# Designing a nanobody against AF_1994

The target was the uncharacterized protein AF_1994 from Archaeoglobus fulgidus: SVTVGHTTVYYTNVPDAKAEVLAGYLQEEFGFTSDTDILLSMSGNEYEVRIPSSYSSPSEVEESFKVYFALLASRVSEEVFFGSPVKLVLVTHQNDELFAVKNQYSFEKAGRVFVYFKGVDREQAFNLANYLESLVGENYDWDVIFEQSEGVYHVVPFVGINDASELTPEMENSYQSMATELEDVLGGDVVVHLVNFEGYEVAAFEG

The starting nanobody, numbered sequentially along its chain, was: QVQLVESGGGLVQPGGSLRLSCAASGRQFSYYHMNWVRQPPGKGLEWVSGISSSGGSTTYADSVEGRFTIIRDNDKKMVYLQMTSLKTEDTAVYYCAKSWGSKYYDYEGQGTQVTVSS

This is the structural model for those sequences.
């Protein structure tokens, strides 16, 4: 095993160095203050990371946490395992499975703007991340999904409103301007989809 | 990592009002269902109120419904508890907590004392 702070990783079929990086990454991510045991294994080409929680059944895991956990899987894949397939498993303290996800995206960042991308070039993901950081500044946490479908770029920022009724004219103007500007930044047709933290779309803006 | 710091407690007369604040940090905050829990003198923790990650759903214990309002601001990483019509039985240390399960609230702050007394 290897320990960083309160995070101990027990591992099989994985190099010591990767287990240590994982321990540090999860300690920073979750900030565990009590000793927490992580199980790491590799089968075929897929890493499995089992993360304990205080949930006692699958129905207790809220939808927003599942969204977060899915994004985390992509960050762990990229940052710890150099893009290798990763399965994150949320478990009880008795190691019973509650919820599992596999990484779905590649990952880029600028400051605290995190871009999770699929079907687009990494250079375009860099360009998107830098553009968004220029709007919100280096200290703003922002998770954004970025993908292409049928020749259209889909930019999907997570936003702090629950539904369309909370959308203000200022927000509409800002995101419409963003959609228009992003067509120049990305070099094609853009739709900006606002989603809440449970993953539901609340508005869309065509560039 | 999510860190939680409570404030806004104090001494207040019955029927009075207070607003508690919870300052959070960490990217994950916006993805957690957030709660207020309280510990009355000599008693265990009791759940007071909860709010969904986006703020679209709020829930309250029967004893506080109609008097307390939970609010969150994800951009500022804040949770608030607006308390009105306070009663002596509301006296407790109040904690802000993220949900890690229905029975287990993960709170890390020292809490904030609310004392309702004539």
């Amino acid at each position: 095993s290897v320990t960083v702070g309160h995070t101990t990783v027990y591992y099989t079929n994985v190099p010591d160095a990767k287990a240590e990086v994982l321990a540090g990454y999860l300690q920073e991510e979750f900030g565990f203050t009590s000793d927490t045991d992580i199980l790491l294994s590799m089968s075929g080409n897929e890493y499995e990371v089992r993360i304990p929680s205080s949930y006692s059944s699958p129905s207790e895991v809220e939808e927003s946490f599942k969204v977060y956990f899915a994004l985390l899987a992509s960050r762990v894949s990229e940052e710890v395992f150099f893009g290798s397939p990763v399965k994150l498993v949320l478990v009880t303290h008795q190691n019973d499975e509650l919820f599992a996800v596999k990484n779905q995206y590649s990952f880029e960042k600028a400051g605290r703007v995190f871009v999770y991308f699929k079907g687009v070039d990494r250079e375009q993901a860099f360009n998107l991340a830098n553009y968004l950081e220029s709007l919100v500044g280096e200290n703003y946490d922002w998770d954004v999904i970025f993908e292409q479908s049928e020749g259209v770029y889909h930019v999907v920022p997570f936003v702090g409103i629950n539904d369309a009724s909370e959308l203000t004219p200022e927000m509409e103007n800002s995101y419409q301007s963003m959609a228009t500007e992003l067509e120049d930044v990305l070099g094609g047709d853009v739709v900006v989809h606002l989603v809440n933290f449970e993953g539901y779309e609340v508005a869309a803006f065509e560039g | 990592q999510v860190q939680l710091v409570e404030s806004g407690g104090g001494l207040v007369q019955p029927g009075g009002s207070l607003r508690l604040s919870c300052a959070a940090s960490g990217r994950q905050f916006s993805y957690y269902h957030m709660n207020w829990v309280r510990q009355p003198p000599g008693k265990g923790l009791e759940w007071v109120s909860g709010i969904s990650s986006s703020g679209g759903s709020t829930t309250y214990a029967d004893s506080v419904e109609g008097r307390f309002t939970i609010i969150r601001d994800n951009d500022k990483k804040m949770v608030y508890l607006q308390m009105t019509s306070l009663k002596t039985e509301d006296t407790a240390v109040y904690y802000c907590a993220k949900s890690w399960g229905s029975k287990y609230y993960d709170y890390e702050g020292q809490g904030t004392q609310v004392t309702v007394s004539s």

All the structures and binding outcomes here were predicted by computer, and none was measured.

## 1. Y32W + S99T + Y104T

Let's begin with binder Tyr32, which rested on target Phe65. Binder Ser99 grazed target Tyr55, and Tyr104 lay against target Ser54. Mutating all three was predicted to leave binding about the same, so the starting design remained the current lead. Thr104 hydrogen-bonded to target Ser54, but Trp32 found no steady partner. Perhaps gain and loss cancelled.

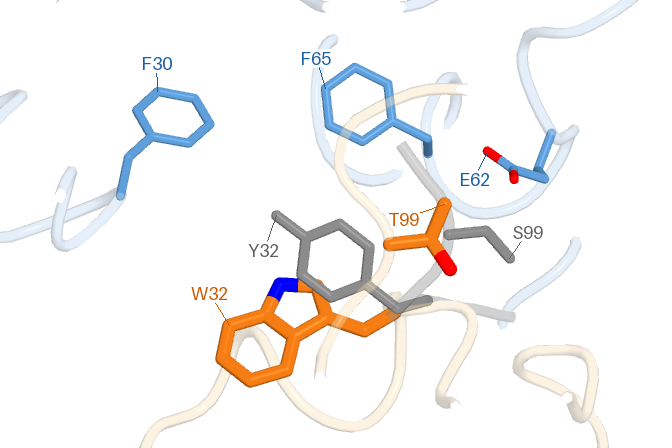
Y32W and S99T with target Phe30, Glu62 and Phe65, showing old side chains in gray, new ones in orange and target residues in blue. In every panel, a dashed line is a polar contact in that particular model; the discussion ignores those that don't recur across predictions.

## 2. G56T + S99G + Y104N

Binder Gly56 brushed target Asn162, while Ser99 and Tyr104 sat by target Tyr55 and Ser54. These mutations were predicted to be tolerated, without gain, and were not kept. Thr56 and Gly99 touched only lightly, and Asn104 lost steady contact, suggesting that the ring at 104 was dispensable.

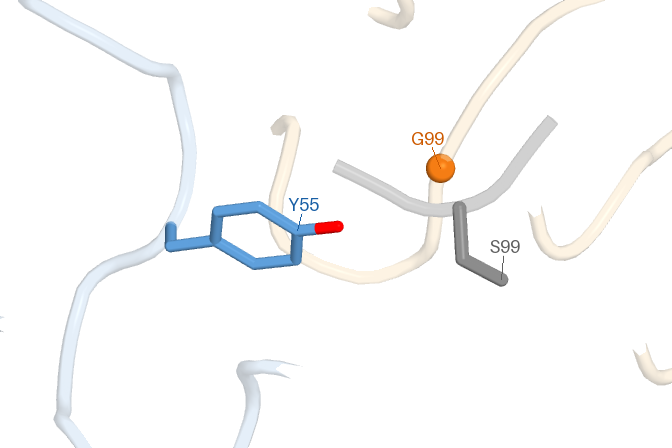
S99G beside target Tyr55.

## 3. Q28E + H33G + S102H

Binder Gln28 hydrogen-bonded to the backbone of target Glu29 and leaned on target Tyr68. His33 touched target Glu62, and Ser102 bonded to target Glu60. This candidate was predicted to weaken binding slightly and was dropped. Gly33 and His102 found hydrogen bonds to target Glu62 and Ser54, but Glu28 traded its bond for a negative charge near target Glu29. Repulsion may have contributed.

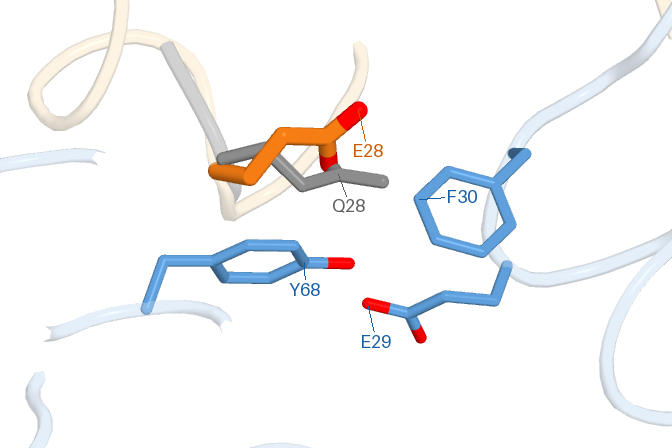
Q28E with target Glu29, Phe30 and Tyr68.

## 4. K98R + S99T + Y104T

Binder Lys98 had no steady partner, while Ser99 skimmed target Tyr55 and Tyr104 rested on target Ser54. The combination was predicted to strengthen binding and became the current lead.

Arg98 hydrogen-bonded to the backbone of target Phe30, Thr99 touched lightly, and Thr104 stayed against target Ser54. Binder Ser102 also gained bonds to the target backbone at Ser54 and Ser56. Arginine's long reach plausibly helped, although the first candidate, which shared both threonines, also carried Y32W and so was no clean control.

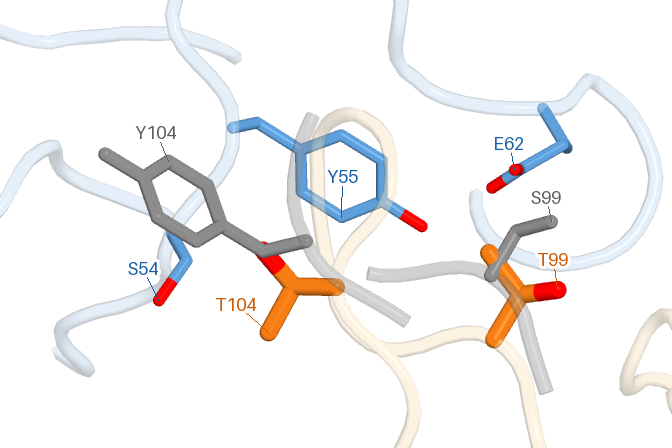
Y104T and S99T with target Ser54, Tyr55 and Glu62.

## 5. S53T + R98K

Here both binder residues made hydrogen bonds, Ser53 to target Ser64 and Arg98 to the backbone of target Phe30. Replacing them was predicted to be damaging, and the current lead stood. Neither threonine nor lysine kept its predecessor's bond. Either loss could have mattered: similar side chains do not necessarily put their polar groups in the same place.

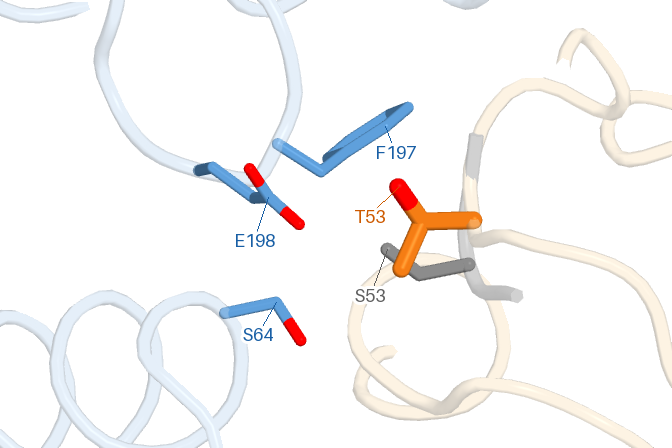
S53T with target Ser64, Phe197 and Glu198.

## 6. Y32W + Y105F

Binder Tyr32 lay on target Phe65, whereas Tyr105 had no lasting contact. The pair of mutations was predicted to weaken binding slightly and was set aside. Yet Trp32 spread across target Phe30, Phe65 and Tyr68, and Phe105 remained unengaged. The contacts did not explain the decline.

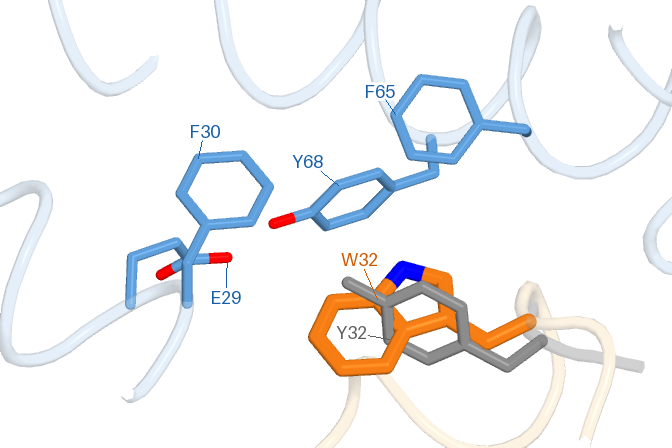
Y32W with target Glu29, Phe30, Phe65 and Tyr68.

## 7. T99I

Binder Thr99 only grazed target Tyr55 and Glu62. Isoleucine was predicted, with some doubt, to weaken binding and was not adopted. It pressed against target Ser54 and Tyr55, the nanobody shifted, and binder Tyr31 lost touch with target Leu71. A larger, wholly nonpolar side chain may have fitted here only at the expense of contacts elsewhere.

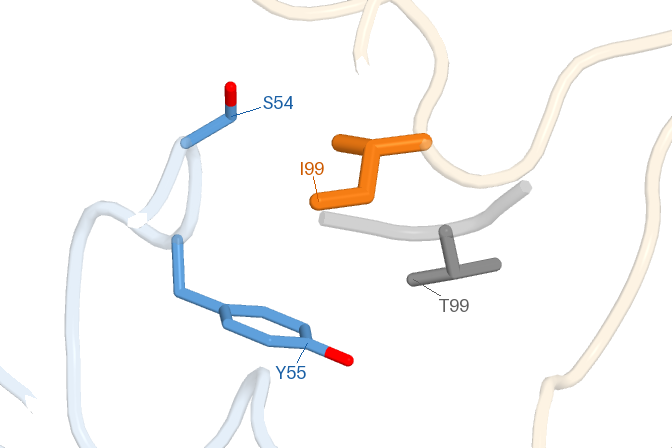
T99I with target Ser54 and Tyr55, the old binder overlaid on the new pose.

## 8. Y32W + S54T + T99H

Binder Tyr32 and Ser54 rested on target Phe65 and Asn162, with Thr99 near target Tyr55 and Glu62. This candidate was predicted to leave binding essentially unchanged, so the current lead stayed.

Trp32 again covered the aromatic patch, Thr54 bonded to target Asn162, and His99 lay on target Tyr55 while bonding to target Glu62. However, binder Ser102 lost its bonds to the target backbone, possibly offsetting those gains.

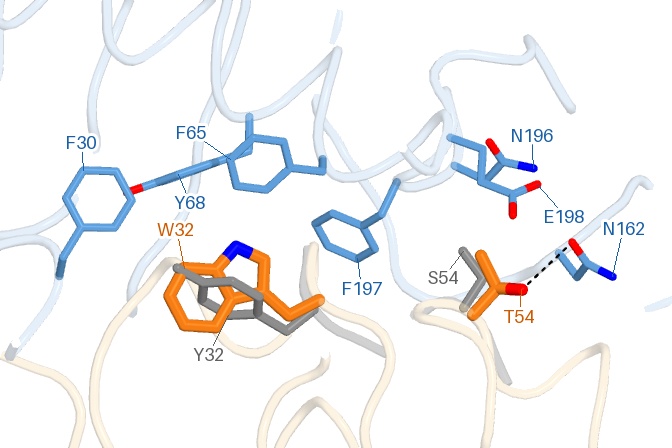
S54T and Y32W with target residues including Phe30, Phe65, Tyr68, Asn162 and Asn196.

## 9. S30Y + S57Y

Binder Ser30 touched target Phe197, and Ser57 had no steady partner. Two tyrosines were predicted to be advantageous, and both were carried forward.

Tyr30 lay against target Phe197 and Asp141 and hydrogen-bonded to the latter's backbone. Tyr57 remained unengaged. A ring tipped with a hydroxyl seemed well suited to the partly aromatic, partly polar surface facing position 30, though neither mutation was tried alone.

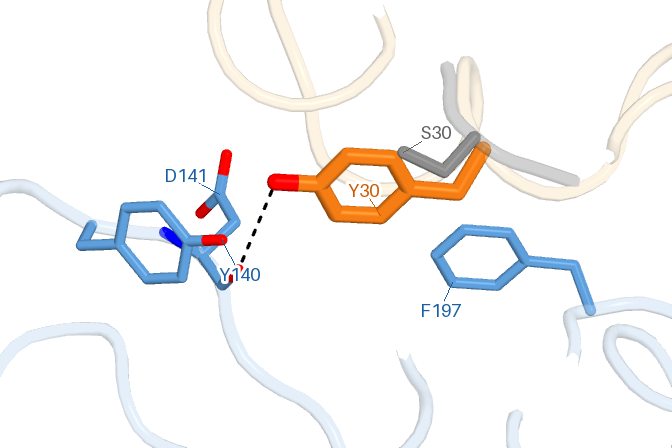
S30Y with target Tyr140, Asp141 and Phe197.

## 10. Q28L + S53L + S54F

All three binder residues made hydrogen bonds: Gln28 to target Glu29, Ser53 to target Ser64 and Glu198, and Ser54 to target Phe197 and Glu198. The hydrophobic replacements were predicted to be severely damaging and were discarded.

Leu28 reached the target's aromatic patch and Phe54 settled against the loops around target Asn162 and Phe197, but Leu53 hardly made contact. The hydrogen bonds at all three positions vanished, and nonpolar contact apparently could not compensate.

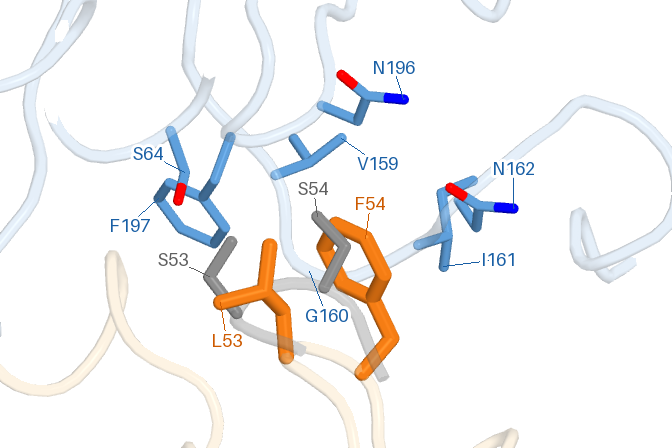
S54F and S53L with target residues including Ser64, Gly160, Asn162 and Phe197.

## 11. Y57S + Y105F + D106Q

Binder Tyr57 and Tyr105 lacked steady contacts, and Asp106 just brushed target Thr33. Changing them was predicted to be tolerated but brought no advance, so the current lead held. Gln106 bonded to the target backbone at Phe30 and Gly31, while binder Ser54 and Asp75 lost bonds elsewhere. Undoing Tyr57 without evident cost suggested that Tyr30 had been the more useful tyrosine.

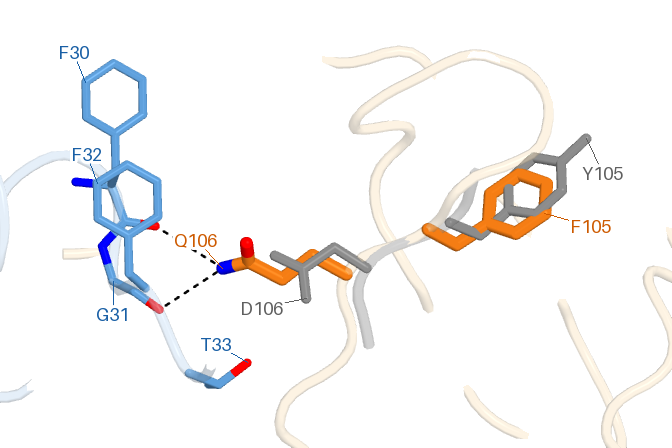
D106Q and Y105F with target Phe30, Gly31, Phe32 and Thr33.

## 12. H33Y

Binder His33 sat against target Glu62. Tyrosine was predicted to strengthen binding slightly, making this the current lead. The new ring kept the same partner, and binder Ser53 now bonded to target Glu198 through its own backbone instead of its side chain. The larger ring may have fitted a little better, but the contacts offered no clear reason.

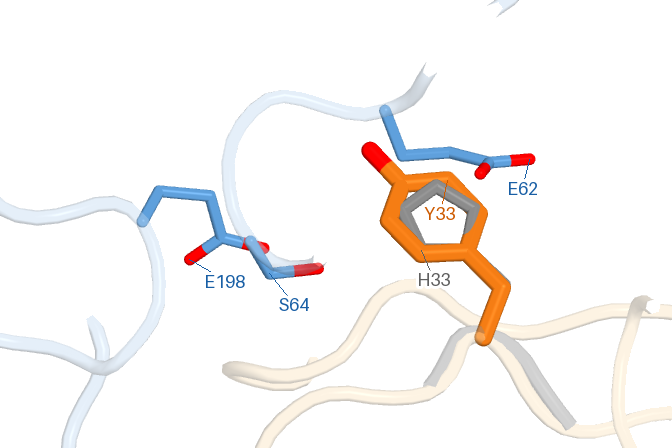
H33Y with target Glu62, Ser64 and Glu198.

## 13. R27F + S53Y + S102N

Binder Arg27 formed salt bridges with target Asp141 and Asp143, lay on target Phe114 and bonded to the backbone of target Arg112. Binder Ser53 bonded to target Ser64 and Glu198, and Ser102 to target Ser54, Ser56 and Glu60. This candidate was predicted to weaken binding greatly and was rejected.

No reliable bound arrangement emerged, so new contacts could not be assigned. Losing the salt bridges or crowding either serine's site could have been responsible.

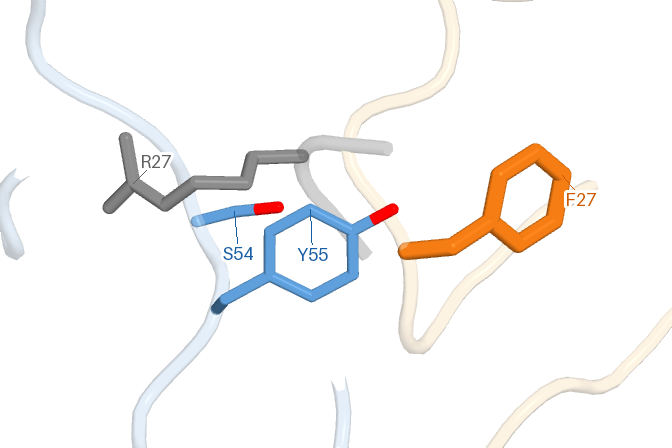
R27F with target Ser54 and Tyr55, the old binder overlaid on the new pose.

## 14. G101I

Binder Gly101 made only faint contact with target Ser54 and Tyr55. This single mutation was predicted to be highly damaging and was not kept. Ile101 reached target Phe30 and Phe32 and bonded through its backbone to target Ser54, but binder Gln28, Tyr31 and Ser53 each lost a contact. Glycine's small size or backbone freedom probably helped the loop settle into place.

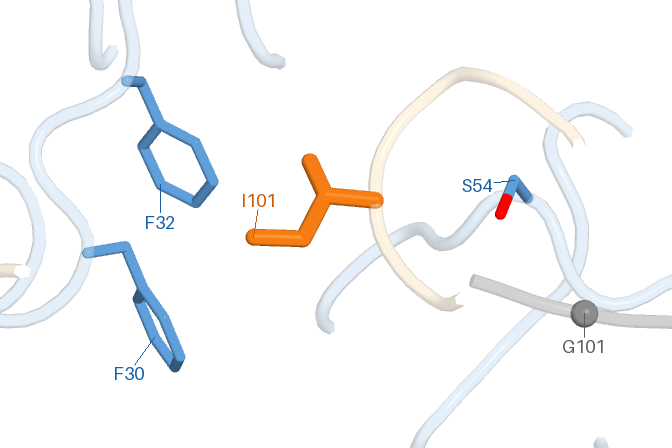
G101I with target Phe30, Phe32 and Ser54, the old binder overlaid on the new pose.

## What the predictions favored

The best design was candidate 12, carrying S30Y + H33Y + S57Y + K98R + S99T + Y104T. Together these were predicted to strengthen binding greatly over the start, with a confidently modelled interface.

Its sequence was: QVQLVESGGGLVQPGGSLRLSCAASGRQFYYYYMNWVRQPPGKGLEWVSGISSSGGYTTYADSVEGRFTIIRDNDKKMVYLQMTSLKTEDTAVYYCARTWGSKTYDYEGQGTQVTVSS

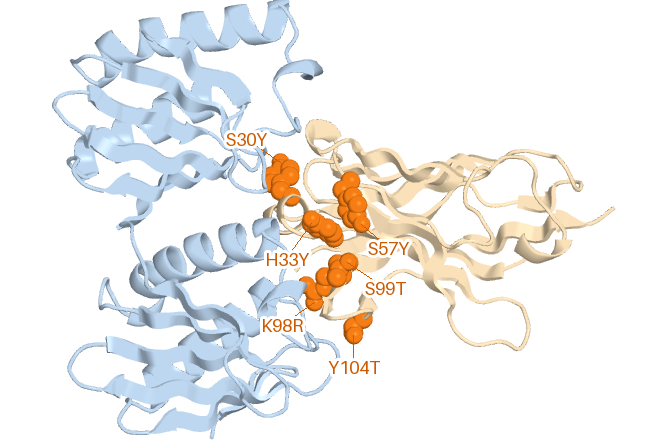
The whole final complex, with the target pale blue, the binder pale orange and side chains that differ from the start as orange spheres.

So what did this target want? The predictions favored aromatic residues at binder positions 30 to 33, where tyrosines met target Glu62, Phe65, Val67, Tyr68, Leu71 and Phe197. Beside them, they favored a positive Arg27 facing target Asp141 and Asp143, and a neutral, polar Gln28 by target Glu29.

Hydrogen bonds carried much of the remaining interface. Binder Arg98 reached the backbone of target Phe30, small polar residues at binder positions 53 and 54 engaged the region around target Glu198, and binder Ser102 held the target loop at Ser54 to Ser56. Most of these preferences came from combined mutations, so their individual weights remained uncertain.

The predictions argued against bulk at binder Gly101 and, more tentatively, against isoleucine at 99 or a negative charge at 28. Tryptophan at 32 never appeared in an improved candidate. Above all, they favored preserving salt bridges and hydrogen bonds over exchanging them for large hydrophobic side chains.